# Shaping a minibinder against a strand and loop of acyl dehydratase

The binder covers a largely polar patch on an acyl dehydratase from Gammaproteobacteria, where the edge of a β-strand lies beside a short helix and loop near the N-terminus. The binder itself is a 91-residue miniprotein. All structures and effects described here are model predictions, untested by experiment.

Target sequence: MTKSLQDLQVGENLGESRWVTIDQPLIEQFADCTRDRQWIHVDEERCRRESPYGQPIAHGFLALSLLPGLLYELISPPGEGYALINYGLEQVRFLEAVRSGDEIRLEAALDGIQQKQSGTLYRINCAARIHHREKPALAAALLVLCAELKP

Starting binder sequence: GNIEKFMILFLVLKALYGRKSDKEIEAIANKLMSQADIRVYRNIDTGKLDVVINVGKNTIEIFFSDKKNPEDSKLLKEAIKRSGAKIGERR

Computed backbone of the complex, before any changes:
Amino acid sequence: MTKSLQDLQVGENLGESRWVTIDQPLIEQFADCTRDRQWIHVDEERCRRESPYGQPIAHGFLALSLLPGLLYELISPPGEGYALINYGLEQVRFLEAVRSGDEIRLEAALDGIQQKQSGTLYRINCAARIHHREKPALAAALLVLCAELKP
Amino acid sequence: GNIEKFMILFLVLKALYGRKSDKEIEAIANKLMSQADIRVYRNIDTGKLDVVINVGKNTIEIFFSDKKNPEDSKLLKEAIKRSGAKIGERR
């Protein structure tokens, strides 16, 4: 059984999530909801002619936006009376393009804990791996605040 | 010395792992003693002490609140004082 963030020791490896396929319909949905329809993400014909990848690629932010959901598959919910809040990000680097049809997964480890007046802040070192590729799609620290709920 | 270092580490861990017993906290503290590097700062904005513990590349940072654990906060301040640790300043 997985542990909640509150039970993790600093340095603990959280492991890897399941693989998630980043297909063109998903990229199109993200493009629409974010109003980012740049041709390299959505114009398949132009990508074939002009893109160094020969096909559409996912937005870097699509891959980044998936990480919290994948993280929540690696940890148990917080104890009663607490909520997890995405507090911020640190040192986000987009390293490799995720091509339409690629699979990604999260690799995560807890590398810092900071007690704040509003709760406990967990710094989680994240990489989004691309299946069959050596270089990750991105690396980032995800800051998650575990805060007490008010009645 | 080692006694003061252990007490600081124990109290920090106790504040972070309120759902663990004192015995469990003691076991964790003992495991971390040789790895832990403890530094203390006065936060210039709040006037409160921040305790920063590095365990290899990993970091634990806390400040103590008298609201939840006034006796533990007092013990922490006493352990820091007895340790002779230099107290830095930061935001």

The binder's third strand pairs with the target strand, with Thr59 and Glu61 making backbone hydrogen bonds to target Asp111, Ile113 and Gln115. Binder Tyr17 and Arg19 reach the target's N-terminal segment, from Gln6 to Leu8. Each candidate is made from the working design, meaning the best so far, and compared with it.

## Around target Gln9 and Gln115

The first candidate carries Ile28→Met in the binder's second helix, where isoleucine only grazes target Gln9. Its predicted affinity is greatly improved. Met28 rests against Gln9, probably because its longer, unbranched side chain reaches the loop more easily. Elsewhere, binder Phe63 gains a backbone hydrogen bond to target Gln115, and Arg19 loses a hydrogen bond to target Gln6. Met28 is carried forward.

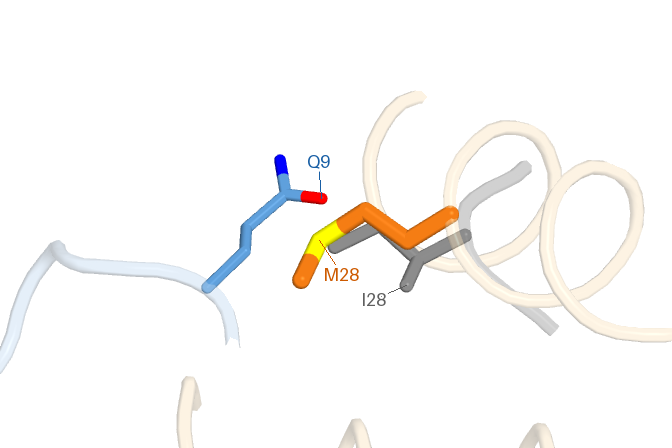
Ile28→Met beside target Gln9, with the old side chain gray, the new one orange and the target blue. Each close-up shows one of several predicted models, with close polar atoms joined by dashes; the discussion ignores those that don't recur across predictions.

Ile62→Ala shortens a third-strand side chain that leans on target Gln115. Relative to the working design, computed binding improves. Alanine keeps the contact, and binder Leu16 now meets Gln115 too, so the smaller residue may let the surfaces settle together. Ala62 joins the working design.

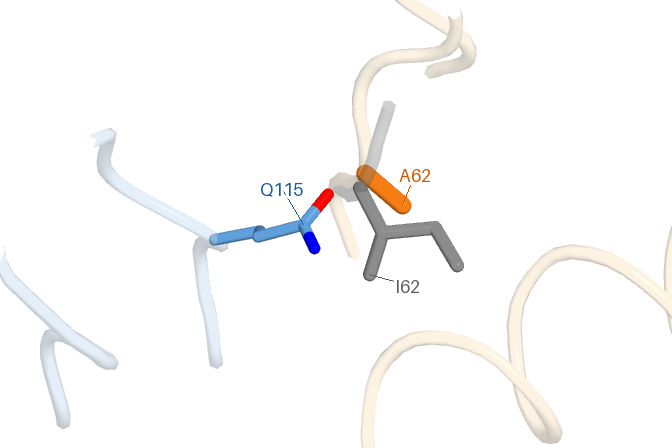
Ile62→Ala beside target Gln115.

## The rim and middle of the patch

The next candidate combines Arg19→Ile and Phe63→Ile. Arg19, in a binder loop, touches target Gln6, hydrogen-bonds to its backbone and forms a salt bridge with Asp7. Phe63, on the third strand, lies along target Gln115, Lys116 and Gln117. Should both substitutions be made, recognition of the target is predicted to deteriorate sharply.

Ile19 finds no lasting partner. Ile63 keeps the backbone bond but no longer reaches Gln117, and binder Ala62 loses touch with Gln115. Lost charge pairing and reduced coverage could both contribute, and this candidate cannot separate them. Neither substitution is kept.

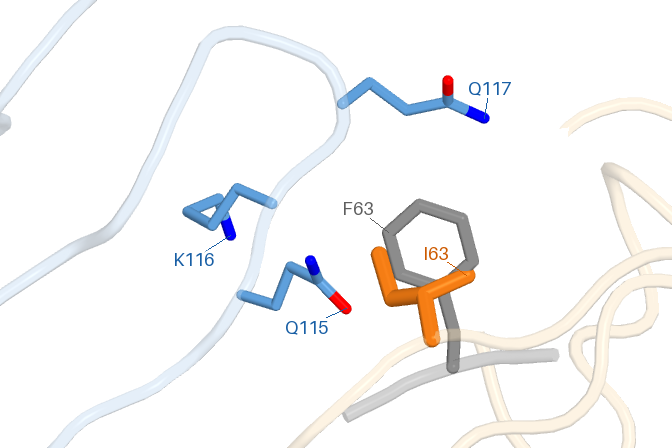
Phe63→Ile with target Gln115, Lys116 and Gln117.

Leu32→Phe alters a second-helix position that has no persistent contact with the target. If it is made, predicted binding is comparable to that of the working design. The ring does reach target Gln9 and Val10, but added contact alone apparently brings no net benefit here. Leu32 stays.

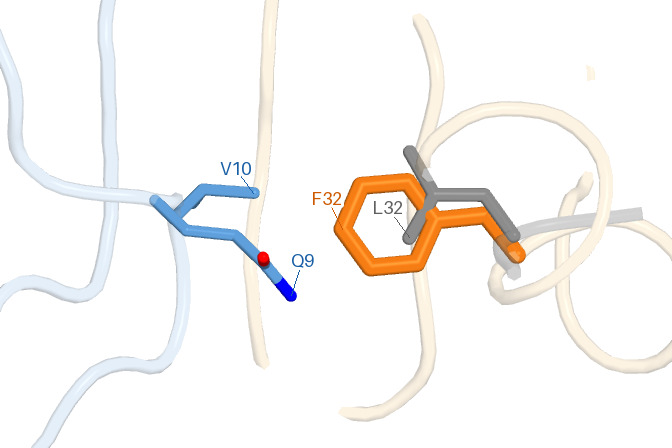
Leu32→Phe with target Gln9 and Val10.

Leu16→His changes a first-helix residue that nestles against target Ile113 and Gln115. Carrying it, the modelled complex appears far less stable than the working design. No reliable binding arrangement emerges, so the histidine's contacts cannot be described. A polar, rigid ring may be a poor substitute for leucine beside the nonpolar Ile113. Leu16 is retained.

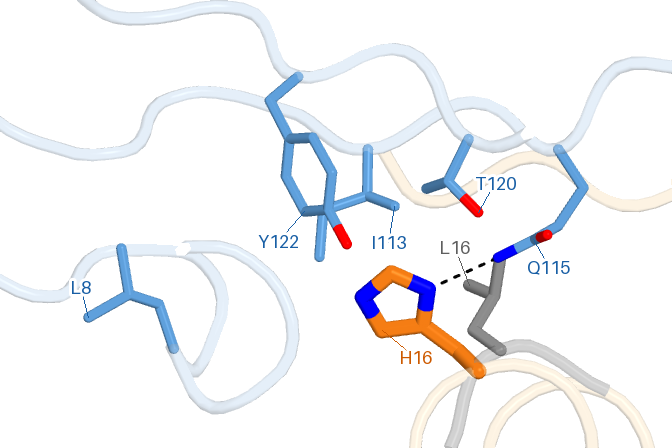
Leu16→His with target Leu8, Ile113, Gln115, Thr120 and Tyr122.

Arg19→Trp replaces the binder's link to target Gln6 and Asp7 with a large aromatic group. The substitution is predicted to impair binding. Tryptophan still touches Gln6, but the hydrogen bond and salt bridge disappear, suggesting that bulk cannot stand in for arginine's polar interactions. Arg19 remains.

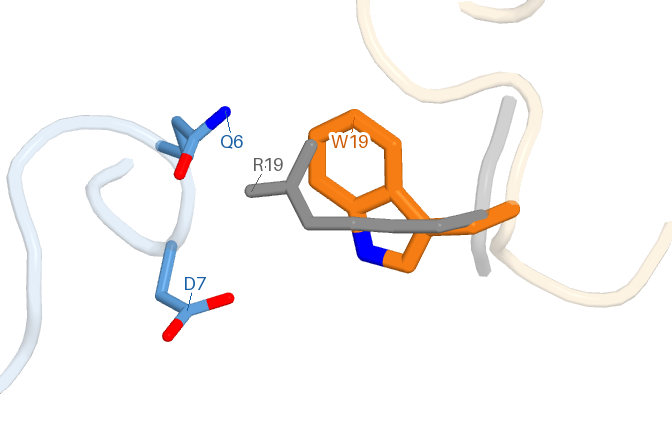
Arg19→Trp with target Gln6 and Asp7.

## The strand pairing and the second helix

Met28→Ser and Glu61→Val come together. Binder Met28 rests on target Gln9, while Glu61 pairs through its backbone with target Ile113 and Gln115 and, in the working design, both touches and hydrogen-bonds to Gln114. Predicted affinity for this pair is severely compromised.

Ser28 trades close packing for a hydrogen bond to Gln9. Val61 preserves the strand pairing and still touches Gln114, but loses the hydrogen bond to it. Either loss could matter, and their shares are unknown. The pair is set aside.

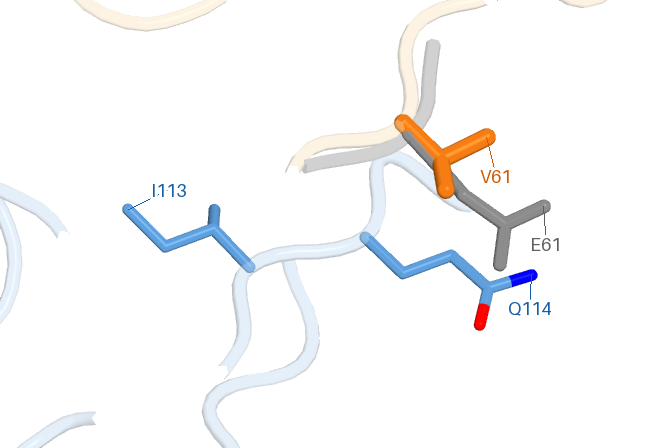
Glu61→Val with target Ile113 and Gln114.

Glu61→Thr changes only the binder's partner for target Gln114. Against the working design, modelled binding deteriorates. Threonine generally suits β-strands, and both the backbone pairing and the contact with Gln114 survive. The hydrogen bond to Gln114 does not, which is a plausible source of the cost. Glu61 is kept.

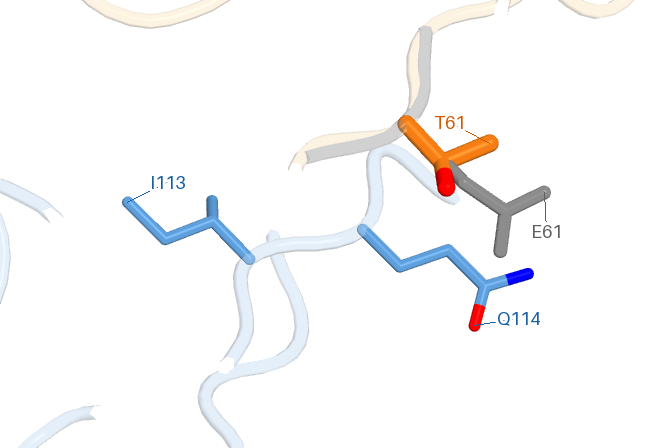
Glu61→Thr with target Ile113 and Gln114.

Leu32→Tyr, in the second helix, is paired with Val55→Ile, in the second strand. Neither original residue holds a contact with the target. Should both be made, recognition is expected to improve.

Tyr32 hydrogen-bonds to target Gln9, and Ile55 just brushes target Val10. Binder Lys31 also gains a hydrogen bond to Gln9, and binder Tyr17 gains one to the Val10 backbone. Since phenylalanine at position 32 makes little difference, the tyrosine hydroxyl is a tempting explanation, but a contribution from Ile55 cannot be excluded. Both enter the working design.

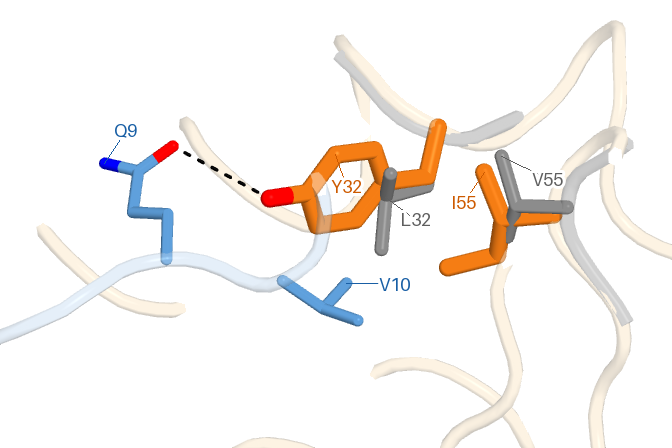
Leu32→Tyr and Val55→Ile with target Gln9 and Val10.

## The side chains flanking target Gln115

Phe63→Tyr adds a hydroxyl to the binder ring that lies along target Gln115, Lys116 and Gln117. If it is made, binding is expected to be about the same. Tyrosine keeps those contacts and the backbone bond to Gln115, so the ring seems to do the work, with little help from the hydroxyl. Phe63 stays.

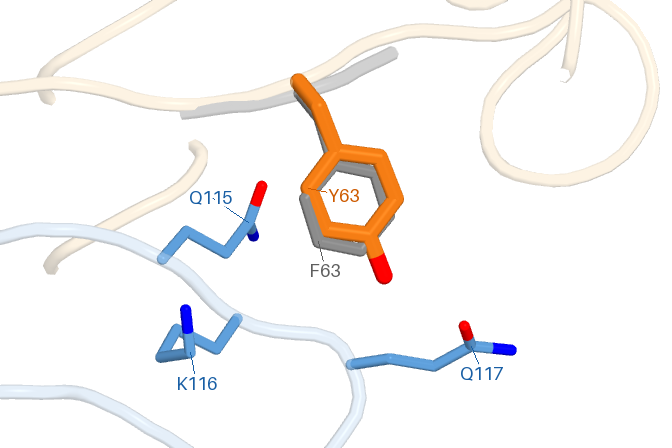
Phe63→Tyr with target Gln115, Lys116 and Gln117.

Another candidate joins Ala15→Leu with Arg19→Asn. Ala15, in the first helix, only skims target Gln115, while Arg19 bonds with target Gln6 and Asp7. With these substitutions, the computed complex appears less stable than the working design.

Leu15 makes fuller contact with Gln115, but Asn19 retains only a faint touch on Asp7. Binder Tyr17 also loses its bond to target Val10, and Ala62 its contact with Gln115. The missing salt bridge fits the other Arg19 replacements, although Leu15 may share the blame. Neither is carried forward.

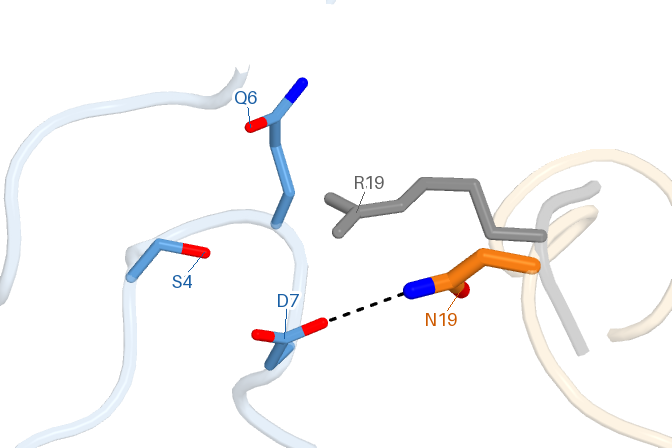
Arg19→Asn with target Ser4, Gln6 and Asp7.

Phe63→Glu puts an acid in place of the ring covering target Gln115 through Gln117. In the model, this impairs binding. Only the backbone bond to Gln115 remains, and no salt bridge forms with nearby target Lys116. Loss of the ring's broad contact is the likely cause, and the substitution is dropped.

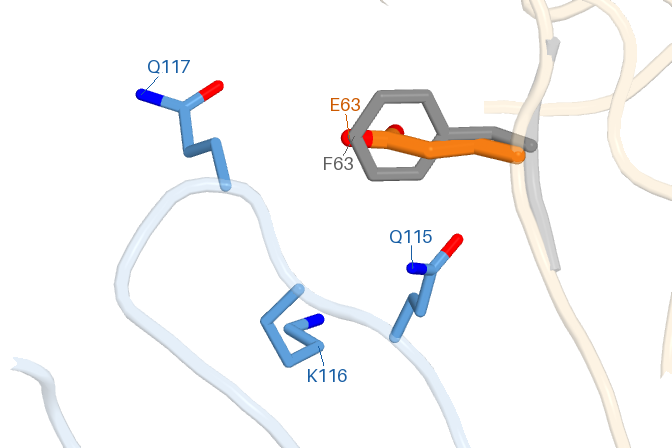
Phe63→Glu with target Gln115, Lys116 and Gln117.

Phe63→Ala cuts the side chain over those same target residues down to a methyl group. Predicted affinity is heavily compromised. Again the backbone bond survives while the packing vanishes, which suggests that the bond alone is not enough. The contacts do not explain why alanine fares worse than glutamate. The working design keeps Phe63.

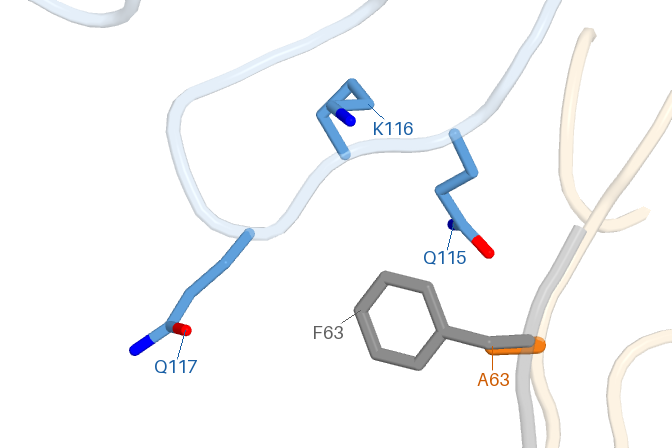
Phe63→Ala with target Gln115, Lys116 and Gln117.

## Along the target strand from Asp111

Glu61→Gln removes the charge from the binder residue that hydrogen-bonds to target Gln114, while nearly preserving its shape. Relative to the working design, predicted binding deteriorates. As with valine and threonine, strand pairing and contact with Gln114 persist, but the hydrogen bond to it is absent. Length therefore seems insufficient, and the carboxylate may be a better acceptor for the target's amide. Glu61 remains.

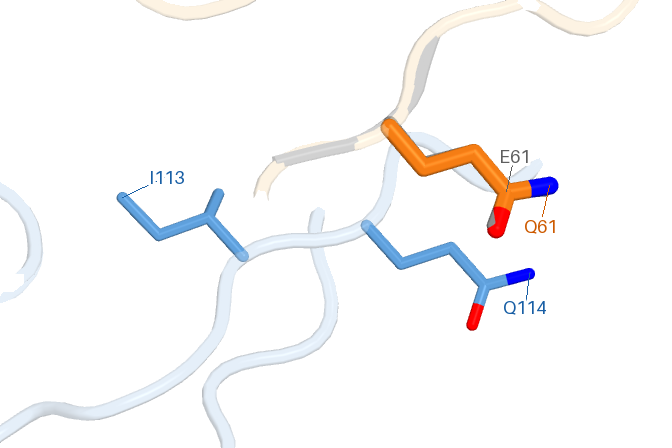
Glu61→Gln with target Ile113 and Gln114.

Asn58→Arg changes a third-strand residue that sits against target Val10 and Asp111. Should it be made, recognition is expected to worsen. Arginine keeps both contacts, reaches target Gly11 and forms a salt bridge with Asp111. However, binder Tyr17 and Tyr32 lose their hydrogen bonds to target Val10 and Gln9, respectively. The disturbance along this loop may outweigh the new charge pair, and Asn58 is retained.

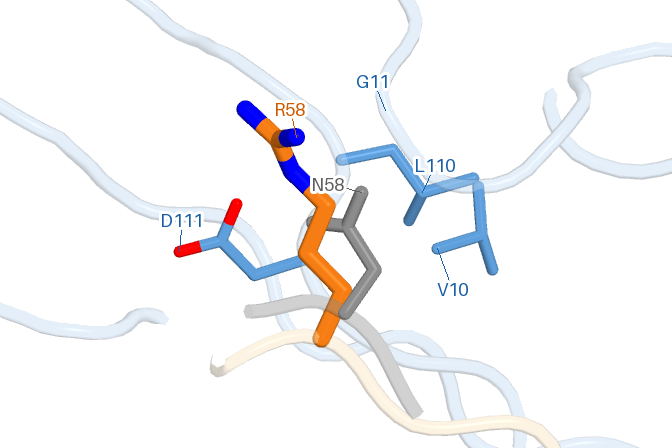
Asn58→Arg with target Val10, Gly11, Leu110 and Asp111.

Leu16→Ser places a small polar residue where the first helix meets target Ile113 and Gln115. If it is made, binding is predicted to be much poorer. Serine loses Ile113 and scarcely reaches Gln115, and binder Phe63 loses its backbone bond to Gln115. Binder Tyr17 gains contact with target Gln9, and Arg19 a hydrogen bond to target Ser4, apparently without compensating. Together with histidine, this points to a need for nonpolar bulk here. Leu16 stays.

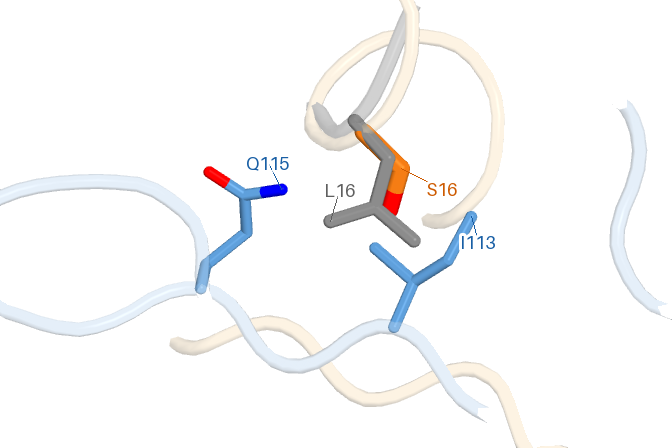
Leu16→Ser with target Ile113 and Gln115.

## The whole interface

The best design overall carries Ile28→Met, Leu32→Tyr, Val55→Ile and Ile62→Ala. It is predicted to bind far better than the starting design, and its interface is modelled with confidence.

Final binder sequence: GNIEKFMILFLVLKALYGRKSDKEIEAMANKYMSQADIRVYRNIDTGKLDVVINIGKNTIEAFFSDKKNPEDSKLLKEAIKRSGAKIGERR

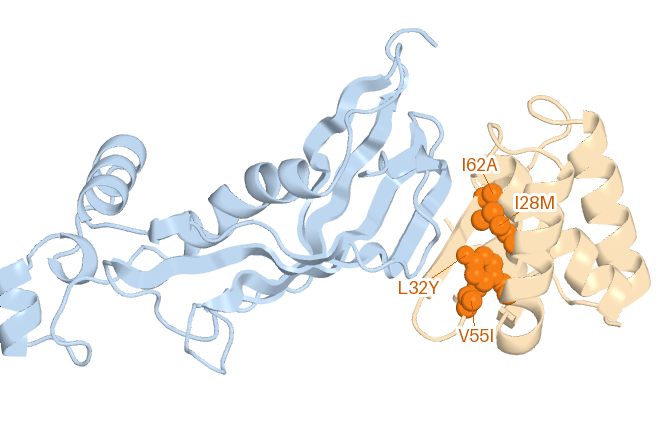
The final complex, with the target pale blue, the binder pale orange and side chains that differ from the start as orange spheres.

The predictions favor a binder that pairs with the target strand through the backbone of positions 59 and 61, then supports that pairing with well-matched side chains. These are a nonpolar leucine at 16 against target Ile113, glutamate at 61 for Gln114, a small residue at 62 beside Gln115, and phenylalanine or tyrosine at 63 along Gln115 to Gln117.

Facing the target's N-terminal segment, they favor arginine at binder position 19 for Gln6 and Asp7, methionine at 28 against Gln9, and Tyr32 together with Ile55, while binder Tyr17 bonds to the loop's backbone.

They disfavor polar replacements at 16, loss of charge at 19 or 61, loss of the ring at 63, and arginine in place of Asn58. A new contact, even a salt bridge, is best weighed against whatever is lost around it.